# Tuning an antibody Fv against a Planctomycetia metallopeptidase

The target was a metallopeptidase from Planctomycetia, possibly just one domain of it. The site spanned helices, strands and loops.

Target: MMILHELAHAYHDQVFGFEHPRIKAAYNRVAAEGIYDSVQRNNGKMERAYGMNNHKEYFAESSEAFFGTNDFYPFDHEQLKRHDPRMDRLLGELWRTAEP

Starting Fv: VH: EVQLQESGAELVRPGTSVKMSCKAAGYTFTNYFMGWVKQRPGHGLEWIGDIDPADGYVNYNEKFKGKATLTADTSSSTAYMQLSSLTSEDSALYYCARRKRGGSRAFDYWGQGTLVTVSA VL: DIVMTQSPASLSASVGETVTITCRASENIFVLLTWYQQKQGKSPQLLVYNSNKLAEGVPSRFSGSGSGTQFSLKINSLQPEDFGSYYCQHTLGIEYTFGTGTKLEIK

Modelled complex:
């Protein structure tokens, strides 16, 4: 996950720019709604999701769930799709990762 | 003292629309979401959706998309719900309820309900 | 969608008895469960949040418990004002599904 996390940051910066308005808008929306204020971490504890530190971490953490396994709920793509359907759709667009 | 005052009962015909209101008092209107909940006798509670009055963003229950439209007027601290294309299944008691932005995200204060009766 | 199922659908009890109402979620909702009380002819009122935390002003005879998919609300030493309907609700994600309800009637 560390490699995917850092790759997501690099992709964010190099392809869109860190100030991509749709990523920032999505972050601000979920922060206002509070859906990440108390989620399960992979150690079993309920915590504030790391992705709520800023919009860059939100993109990276959500991408980890989208492609693999994240260390905070939502842990995987199916959970992300249900938990944060707006970000799920946006990641599909931004990564252009429709199956080959 | 937090108060949510809903508009009065409505008797309406099938195929029409109705718009009800929920006037908030005793708190900063834009600091909380406003939710709407349907209750039919014997059917329990159904969440319809909620609106963020700060920017007008609405989360809808998929079941009520196209049926309900939520709006808010910050100048009057009033939330509104419009129901369209009314049928007898829309006859119910409709509550507005305030929801916290974070933390518990619970509905901590409720209006008295607006009774809608759809009758031919 | 996460389905919330309560049991029993109704029960009868006397003042002074202790009762337990259950709520089951079709999927793991962790501790993100809320209980509401609705007295006859009144609006619902917040009772318990995050599974086991009492809302302000709620008497200590109420207690909530559970995590994952199974949750309980316990009412010790029932009082006349406790009769009515009880609803659970999950708050996971952007969905706010209510349980099917439990009606608590005076015996």
């Amino acid at each position: 996950m560390m490699i995917l996390h850092e790759l997501a940051h690099a992709y964010h910066d190099q392809v869109f720019g860190f100030e991509h308005p749709r990523i920032k808008a999505a972050y601000n929306r979920v922060a206002a709604e509070g859906i990440y204020d108390s989620v399960q971490r992979n150690n079993g504890k309920m915590e504030r999701a790391y992705g709520m530190n800023n919009h860059k971490e939100y993109f990276a953490e959500s991408s980890e769930a989208f492609f693999g396994t994240n260390d905070f709920y939502p842990f995987d793509h199916e959970q992300l799709k249900r938990h944060d359907p707006r970000m799920d759709r946006l990641l599909g667009e931004l990564w252009r990762t429709a199956e080959p | 003292e937090v108060q949510l005052q809903e508009s009065g009962a409505e008797l309406v015909r099938p195929g029409t629309s109705v718009k009800m209101s929920c006037k908030a008092a005793g708190y900063t209107f834009t600091n909380y979401f406003m939710g709407w909940v349907k209750q039919r006798p014997g059917h329990g509670l159904e969440w319809i959706g909620d609106i963020d009055p700060a920017d007008g963003y609405v989360n809808y229950n998929e079941k009520f998309k196209g049926k309900a439209t939520l709006t808010a007027d910050t100048s009057s601290s009033t939330a509104y719900m419009q129901l369209s294309s009314l049928t007898s299944e829309d006859s119910a008691l409709y509550y507005c309820a305030r929801r916290k932005r974070g933390g518990s995200r619970a509905f901590d204060y409720w209006g008295q309900g607006t009774l809608v009766t759809v009758s031919a | 969608d996460i389905v919330m199922t309560q049991s029993p659908a109704s029960l009868s009890a006397s003042v002074g008895e202790t009762v337990t109402i259950t709520c089951r979620a079709s999927e793991n909702i962790f501790v993100l469960l809320t209980w509401y009380q609705q007295k006859q002819g009144k609006s619902p009122q917040l009772l318990v949040y995050n599974s086991n935390k009492l809302a302000e002003g709620v008497p200590s005879r109420f207690s909530g418990s559970g995590s994952g998919t199974q949750f309980s609300l316990k009412i010790n030493s029932l009082q006349p004002e406790d009769f009515g309907s009880y609803y659970c609700q999950h708050t996971l994600g952007i969905e706010y599904t209510f349980g099917t309800g439990t009606k608590l009637e005076i015996k």

Numbering is sequential along each chain, and binder residues carry a VH or VL label. Initially, VH mainly faced target Arg29 through Ile35, while VL reached target Met46, Tyr73, Arg82 and Pro85. All structures and binding effects here were a prediction model's educated guesses, not measurements.

## The CDR3 loops and CDR-L1

The first variant carried VH Arg105→Leu/VL Gly93→Arg, and its predicted affinity fell sharply. VH Arg105 had hydrogen-bonded to the backbone of target Glu33 and rested against target Gly34 and Ile35, while VL Gly93 had grazed target Ile35 and His83. The variant could not be placed reliably. Leucine's side chain cannot make that hydrogen bond, and arginine may have crowded the glycine's spot.

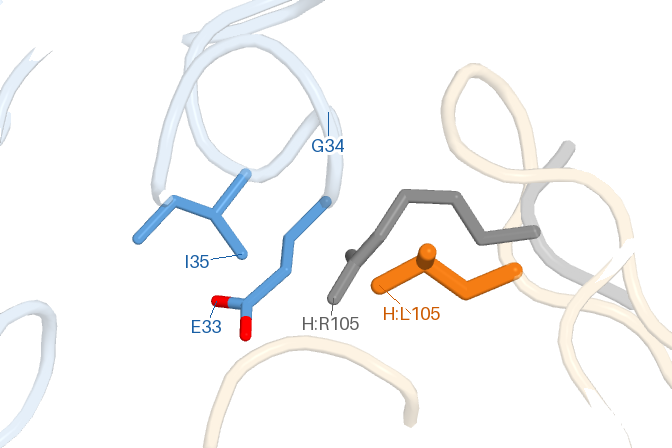
VH Arg105→Leu overlaid on the baseline pose, with the old side chain gray, the new one orange, and target Glu33, Gly34 and Ile35 blue. Dashes in these pictures mark polar contacts in a single prediction; the text goes by what most predictions agree on, which may be fewer bonds.

Grafting VL Val31→Thr/VL Ile94→Leu onto the baseline improved its modelled grip. VL Leu94 kept the contacts with target Ile35 and Pro85 and added Arg86, whereas VL Thr31 only brushed target Met46, where valine had packed. Leucine's different branching may have suited that patch, though neither swap was tested alone. Both were carried forward.

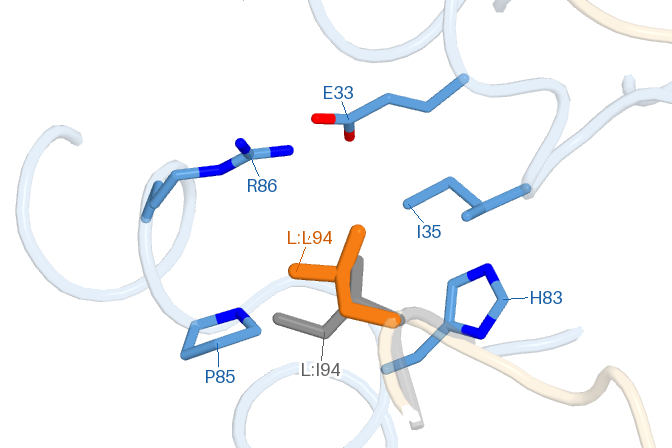
VL Ile94→Leu beside target Ile35, Pro85 and Arg86.

Against this baseline, VH Ala106→His/VH Asp108→Glu won on predicted binding, and both swaps stayed. Neither position touched the target consistently, before or after. Elsewhere, VH Asp52 gained packing against target Arg29. An indirect effect on loop shape was plausible, but the contacts gave no clear explanation.

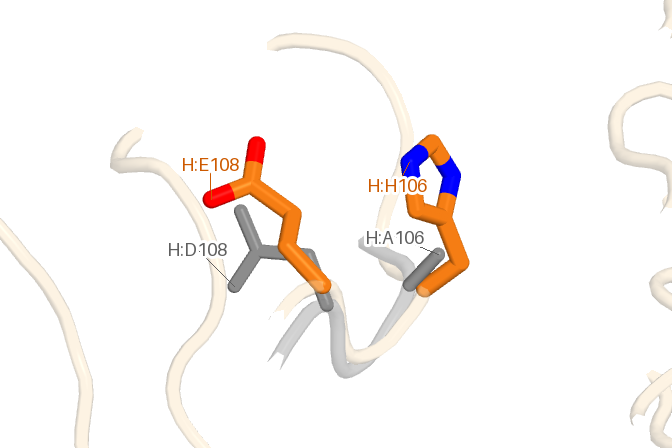
VH Ala106→His/VH Asp108→Glu, with no target residue near enough to draw.

## Around the target's Arg29 helix

The pair VH Phe33→Leu/VH Arg105→Asn greatly weakened computed affinity. VH Phe33 had lain against target Ala32 and Glu33, beside the backbone held by VH Arg105. No dependable pose emerged, perhaps because leucine lacked the ring's broad face and asparagine lacked arginine's reach.

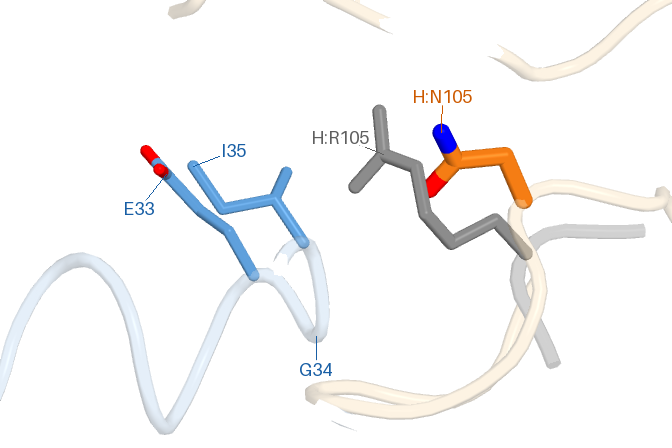
VH Arg105→Asn on the baseline pose, near target Glu33, Gly34 and Ile35.

For VH Tyr57→Met/VH Asn59→Asp/VH Gly102→Met/VL Leu94→Tyr, the predicted binding verdict was much worse. The three original VH residues had hydrogen-bonded to target Arg86, Glu33 and the Ala32 backbone, respectively. The new arrangement was uncertain, but methionine lacked tyrosine's hydroxyl, aspartate may have repelled target Glu33, and tyrosine may have overfilled VL Leu94's space.

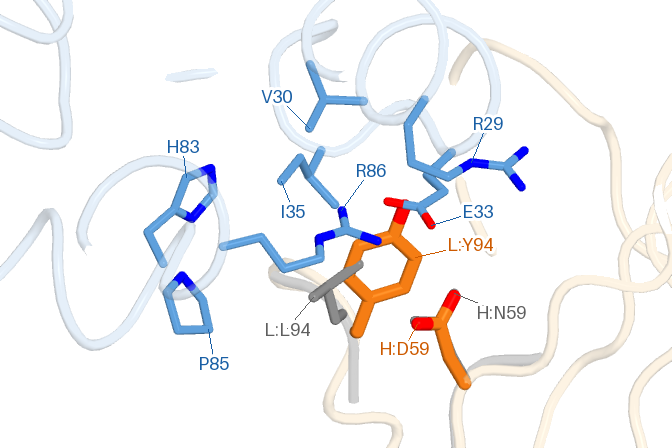
VL Leu94→Tyr/VH Asn59→Asp on the baseline pose, near target Glu33, Ile35, Pro85 and Arg86.

## CDR-H2 and the neighbouring loops

The model suggested that VH Val58→Pro/VH Phe107→Tyr/VL Thr91→Ile/VL Tyr96→Leu enhanced recognition, so all four joined the baseline. None of these positions had a lasting target contact in either form, although VH Arg105 regained packing against target Gly34, which had lapsed since the start. The swaps may have helped position the contacting loops, with proline perhaps stiffening CDR-H2.

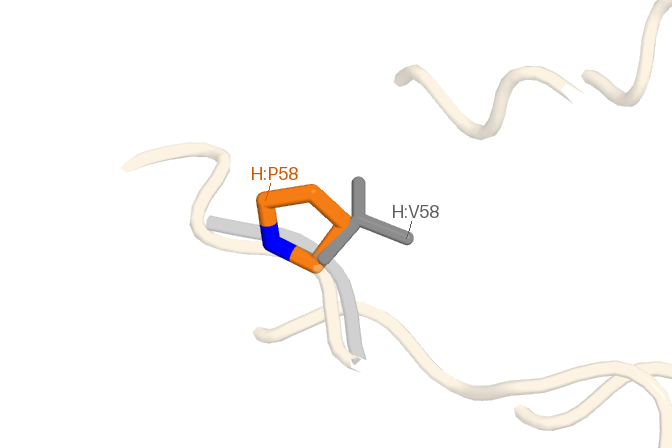
VH Val58→Pro, with no target residue within drawing range.

With VH Tyr57→Ser/VH Gly103→Arg/VH Arg105→Lys/VL Gly93→Pro, expected affinity dropped steeply. VH Tyr57 had spanned target Arg29 and Arg86, and the VH Gly103 backbone had hydrogen-bonded to target Asp37. No convincing complex appeared. Lysine preserved the charge but not arginine's bonding geometry, and replacing two glycines may have distorted their loops.

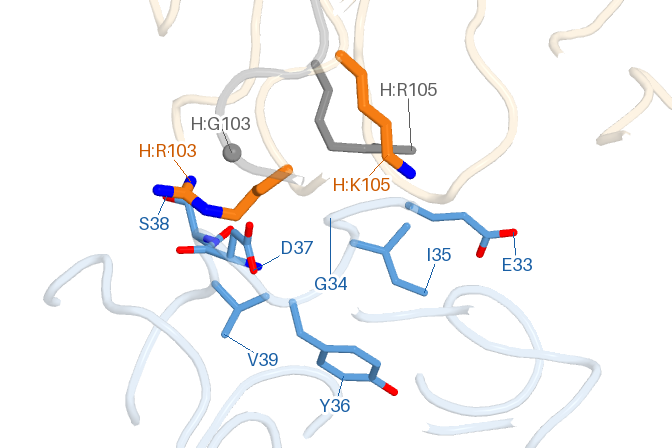
VH Gly103→Arg/VH Arg105→Lys on the baseline pose, along target Glu33 through Val39.

Adding VH Asp52→Glu/VH Asn59→Gln/VH Arg105→Pro/VL Leu32→Arg loosened the predicted grip drastically. VH Asp52 had formed a salt bridge with target Arg29, and VL Leu32 had leaned on target Met46. The pose became unreliable, with several possible causes: two polar side chains grew longer, proline could not donate VH Arg105's hydrogen bond, and a charge replaced a greasy contact.

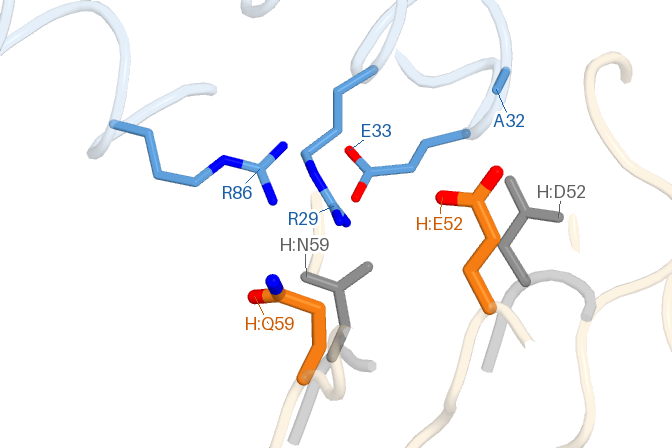
VH Asp52→Glu/VH Asn59→Gln beside target Arg29, Ala32, Glu33 and Arg86.

## The Ala32 and Met46 patches of the target

Compared with the baseline, VH Phe33→Thr/VL Leu32→Ile lost heavily on modelled binding. VH Thr33 made no persistent contact where the ring had covered target Ala32 and Glu33, and VL Ile32 only skimmed target Ser38 and Met46. Both new side chains branch close to the backbone and probably fell short of the surface.

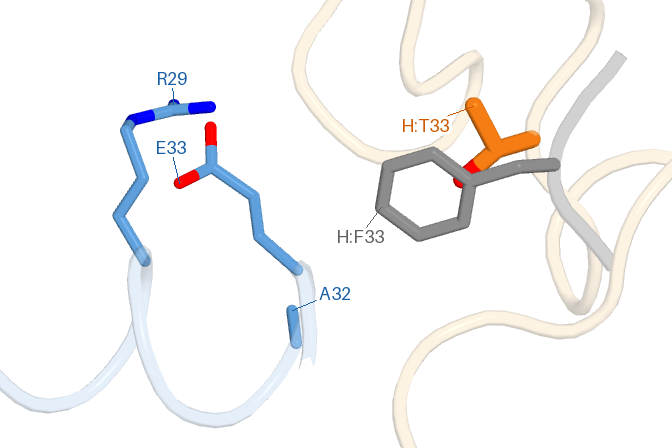
VH Phe33→Thr beside target Arg29, Ala32 and Glu33.

The combination VH Phe33→Asp/VH Gly102→Ser/VL Leu92→Ser/VL Gly93→Asn severely weakened predicted affinity. It gave no trustworthy pose. Judging from the old contacts, aspartate put a negative charge near target Glu33, and serine gave up VL Leu92's hydrophobic contact with target Tyr73. Two loop glycines went as well.

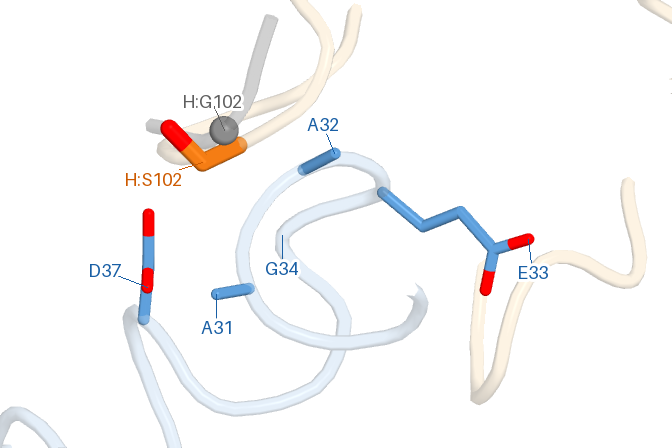
VH Gly102→Ser on the baseline pose, near target Ala32, Gly34 and Asp37.

The computed verdict on VH Phe33→Tyr/VH Gly102→Lys was worse binding. Tyrosine still covered target Ala32 and Glu33, but VH Lys102 lost the backbone hydrogen bond to target Ala32 and merely grazed Asp37. VH Arg99 also lost its bond to the target Glu33 backbone, and VL Leu94 traded target Arg86 for Glu33. This pointed to a disturbed CDR-H3 fit, without clearing the tyrosine.

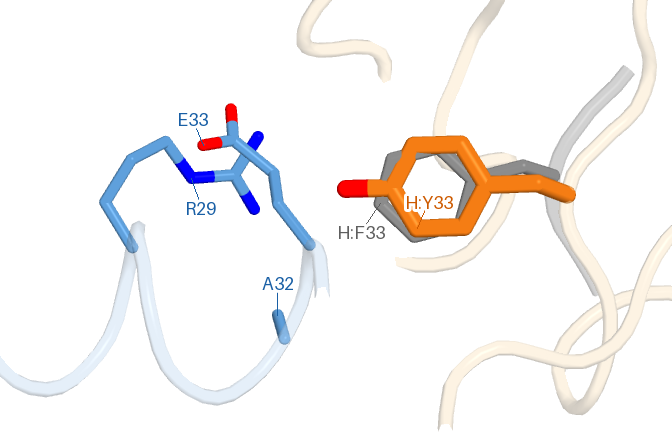
VH Phe33→Tyr beside target Arg29, Ala32 and Glu33.

## Near target Arg86 and Arg29

Modelling indicated that VH Tyr57→Leu/VL Leu94→Glu hindered recognition. VH Leu57 stayed against target Arg29 but lacked the hydrogen bond to Arg86. VL Glu94 gained a salt bridge to target Arg86, yet stopped packing against Ile35 and sat near the target's acidic Glu33 and Asp84. VH Asp52 and VH Asp55 both lost their salt bridges to target Arg29. New hydrogen bonds from VH Pro58 and VH Asn59 apparently did not compensate.

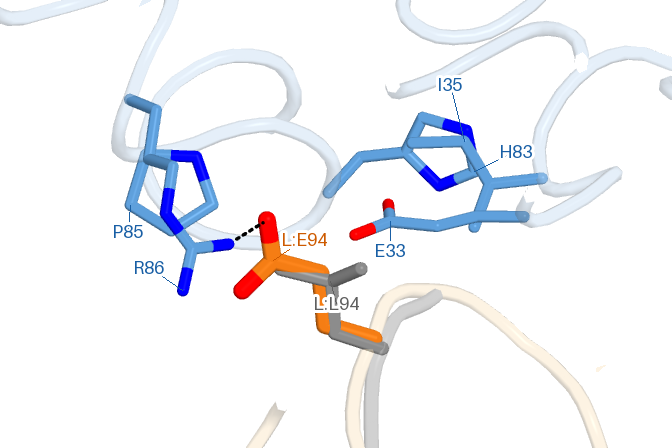
VL Leu94→Glu among target Glu33, Ile35, Pro85 and Arg86.

The next variant carried VH Phe33→Tyr/VH Arg101→Val, and its modelled affinity plunged. VH Arg101 had sat near the like-charged target Arg29, so removing it might have seemed helpful, yet no credible pose remained. Tyrosine had preserved the ring's contacts in an earlier variant, so the contacts did not explain a loss this large.

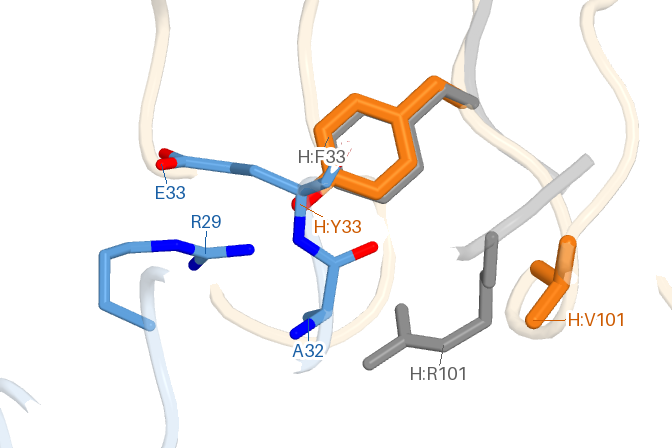
VH Phe33→Tyr/VH Arg101→Val on the baseline pose, near target Arg29, Ala32 and Glu33.

## Across the target's strand, loop and helix

Putting VH Arg105→Leu/VL Leu32→Phe onto the baseline greatly loosened its expected grip. The Fv again had no well-defined placement. Leucine could not supply the hydrogen bond to the target Glu33 backbone, and phenylalanine may have been too bulky beside target Met46.

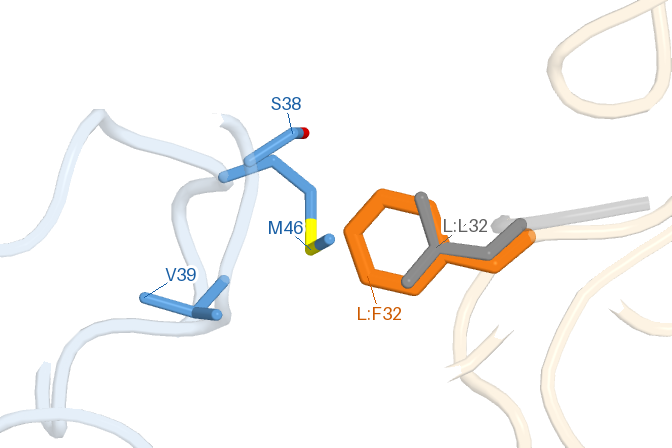
VL Leu32→Phe on the baseline pose, near target Ser38, Val39 and Met46.

Against the baseline, VH Phe33→Met/VH Asp55→Arg lost on predicted binding. Methionine packed against target Glu33 but no longer Ala32, and VH Arg55 only brushed target Asn28 and Ala32. Both salt bridges to target Arg29 disappeared, as did VH Tyr57's hydrogen bond to target Arg86. The charge reversal plausibly unsettled that whole network.

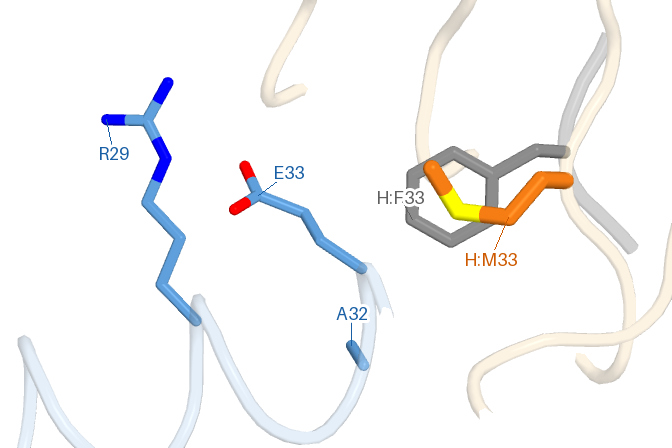
VH Phe33→Met beside target Arg29, Ala32 and Glu33.

The set VH Phe33→Trp/VH Arg99→His/VH Gly102→Ile/VH Gly103→Tyr cut computed affinity sharply. The three original CDR-H3 residues had hydrogen-bonded to target Glu33, Ala32 and Asp37, respectively. Without a reliable pose the cause was uncertain, but the added bulk probably kept the backbones apart.

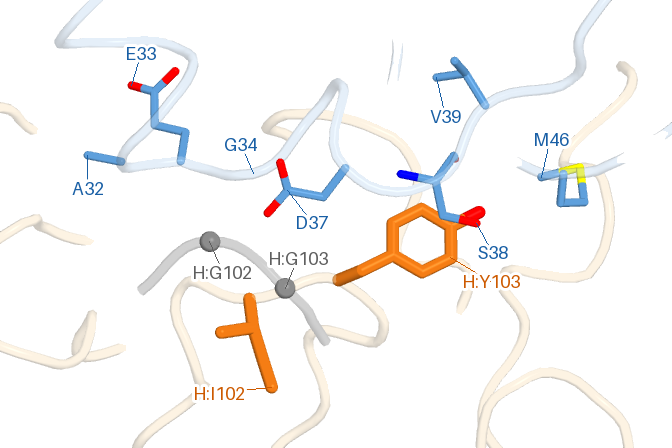
VH Gly102→Ile/VH Gly103→Tyr on the baseline pose, near target Ala32, Asp37 and Met46.

## The whole interface

The best design combined VH Val58→Pro/VH Ala106→His/VH Phe107→Tyr/VH Asp108→Glu with VL Val31→Thr/VL Thr91→Ile/VL Ile94→Leu/VL Tyr96→Leu. It was predicted to bind far better than the starting Fv.

Best design: VH: EVQLQESGAELVRPGTSVKMSCKAAGYTFTNYFMGWVKQRPGHGLEWIGDIDPADGYPNYNEKFKGKATLTADTSSSTAYMQLSSLTSEDSALYYCARRKRGGSRHYEYWGQGTLVTVSA VL: DIVMTQSPASLSASVGETVTITCRASENIFTLLTWYQQKQGKSPQLLVYNSNKLAEGVPSRFSGSGSGTQFSLKINSLQPEDFGSYYCQHILGLELTFGTGTKLEIK

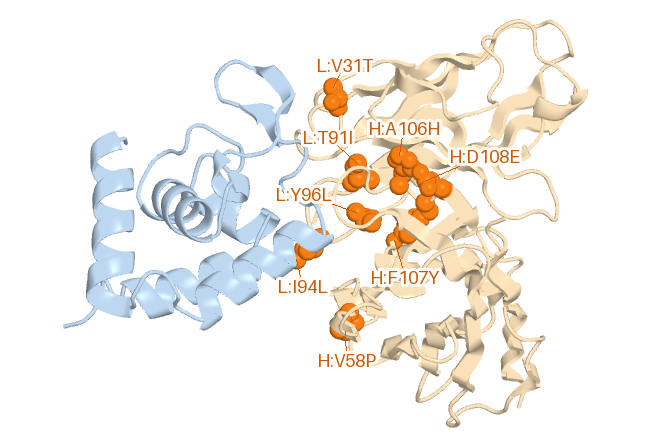
The final complex, with the target pale blue, the binder pale orange, and side chains changed from the start as orange spheres.

Because swaps always came in groups, preferences at single positions remained inferences. In CDR-H3, the predictions favored VH Arg99 and VH Arg105 bonding to the target Glu33 backbone, with VH Gly102 and VH Gly103 letting the loop approach target Ala32 and Asp37. Alongside, they favored the flat ring of VH Phe33 over target Ala32 and Glu33, acidic VH Asp52 and VH Asp55 at target Arg29, and hydrogen bonds from VH Tyr57 and VH Asn59 to target Arg86 and Glu33.

On the VL side, they favored hydrophobic packing: VL Phe30, VL Leu32 and VL Leu92 over target Met46 and Tyr73, and VL Leu94 against target Ile35, Pro85 and Arg86. VL Glu27, never varied, paired with target Arg82.

They disfavored variants that replaced VH Arg105 or VH Phe33, enlarged the loop glycines (including VL Gly93), reversed a charge facing target Arg29, or put charges into the hydrophobic contacts. Predicted gains came from keeping that core while making modest swaps at its edge or changing the loop residues behind it.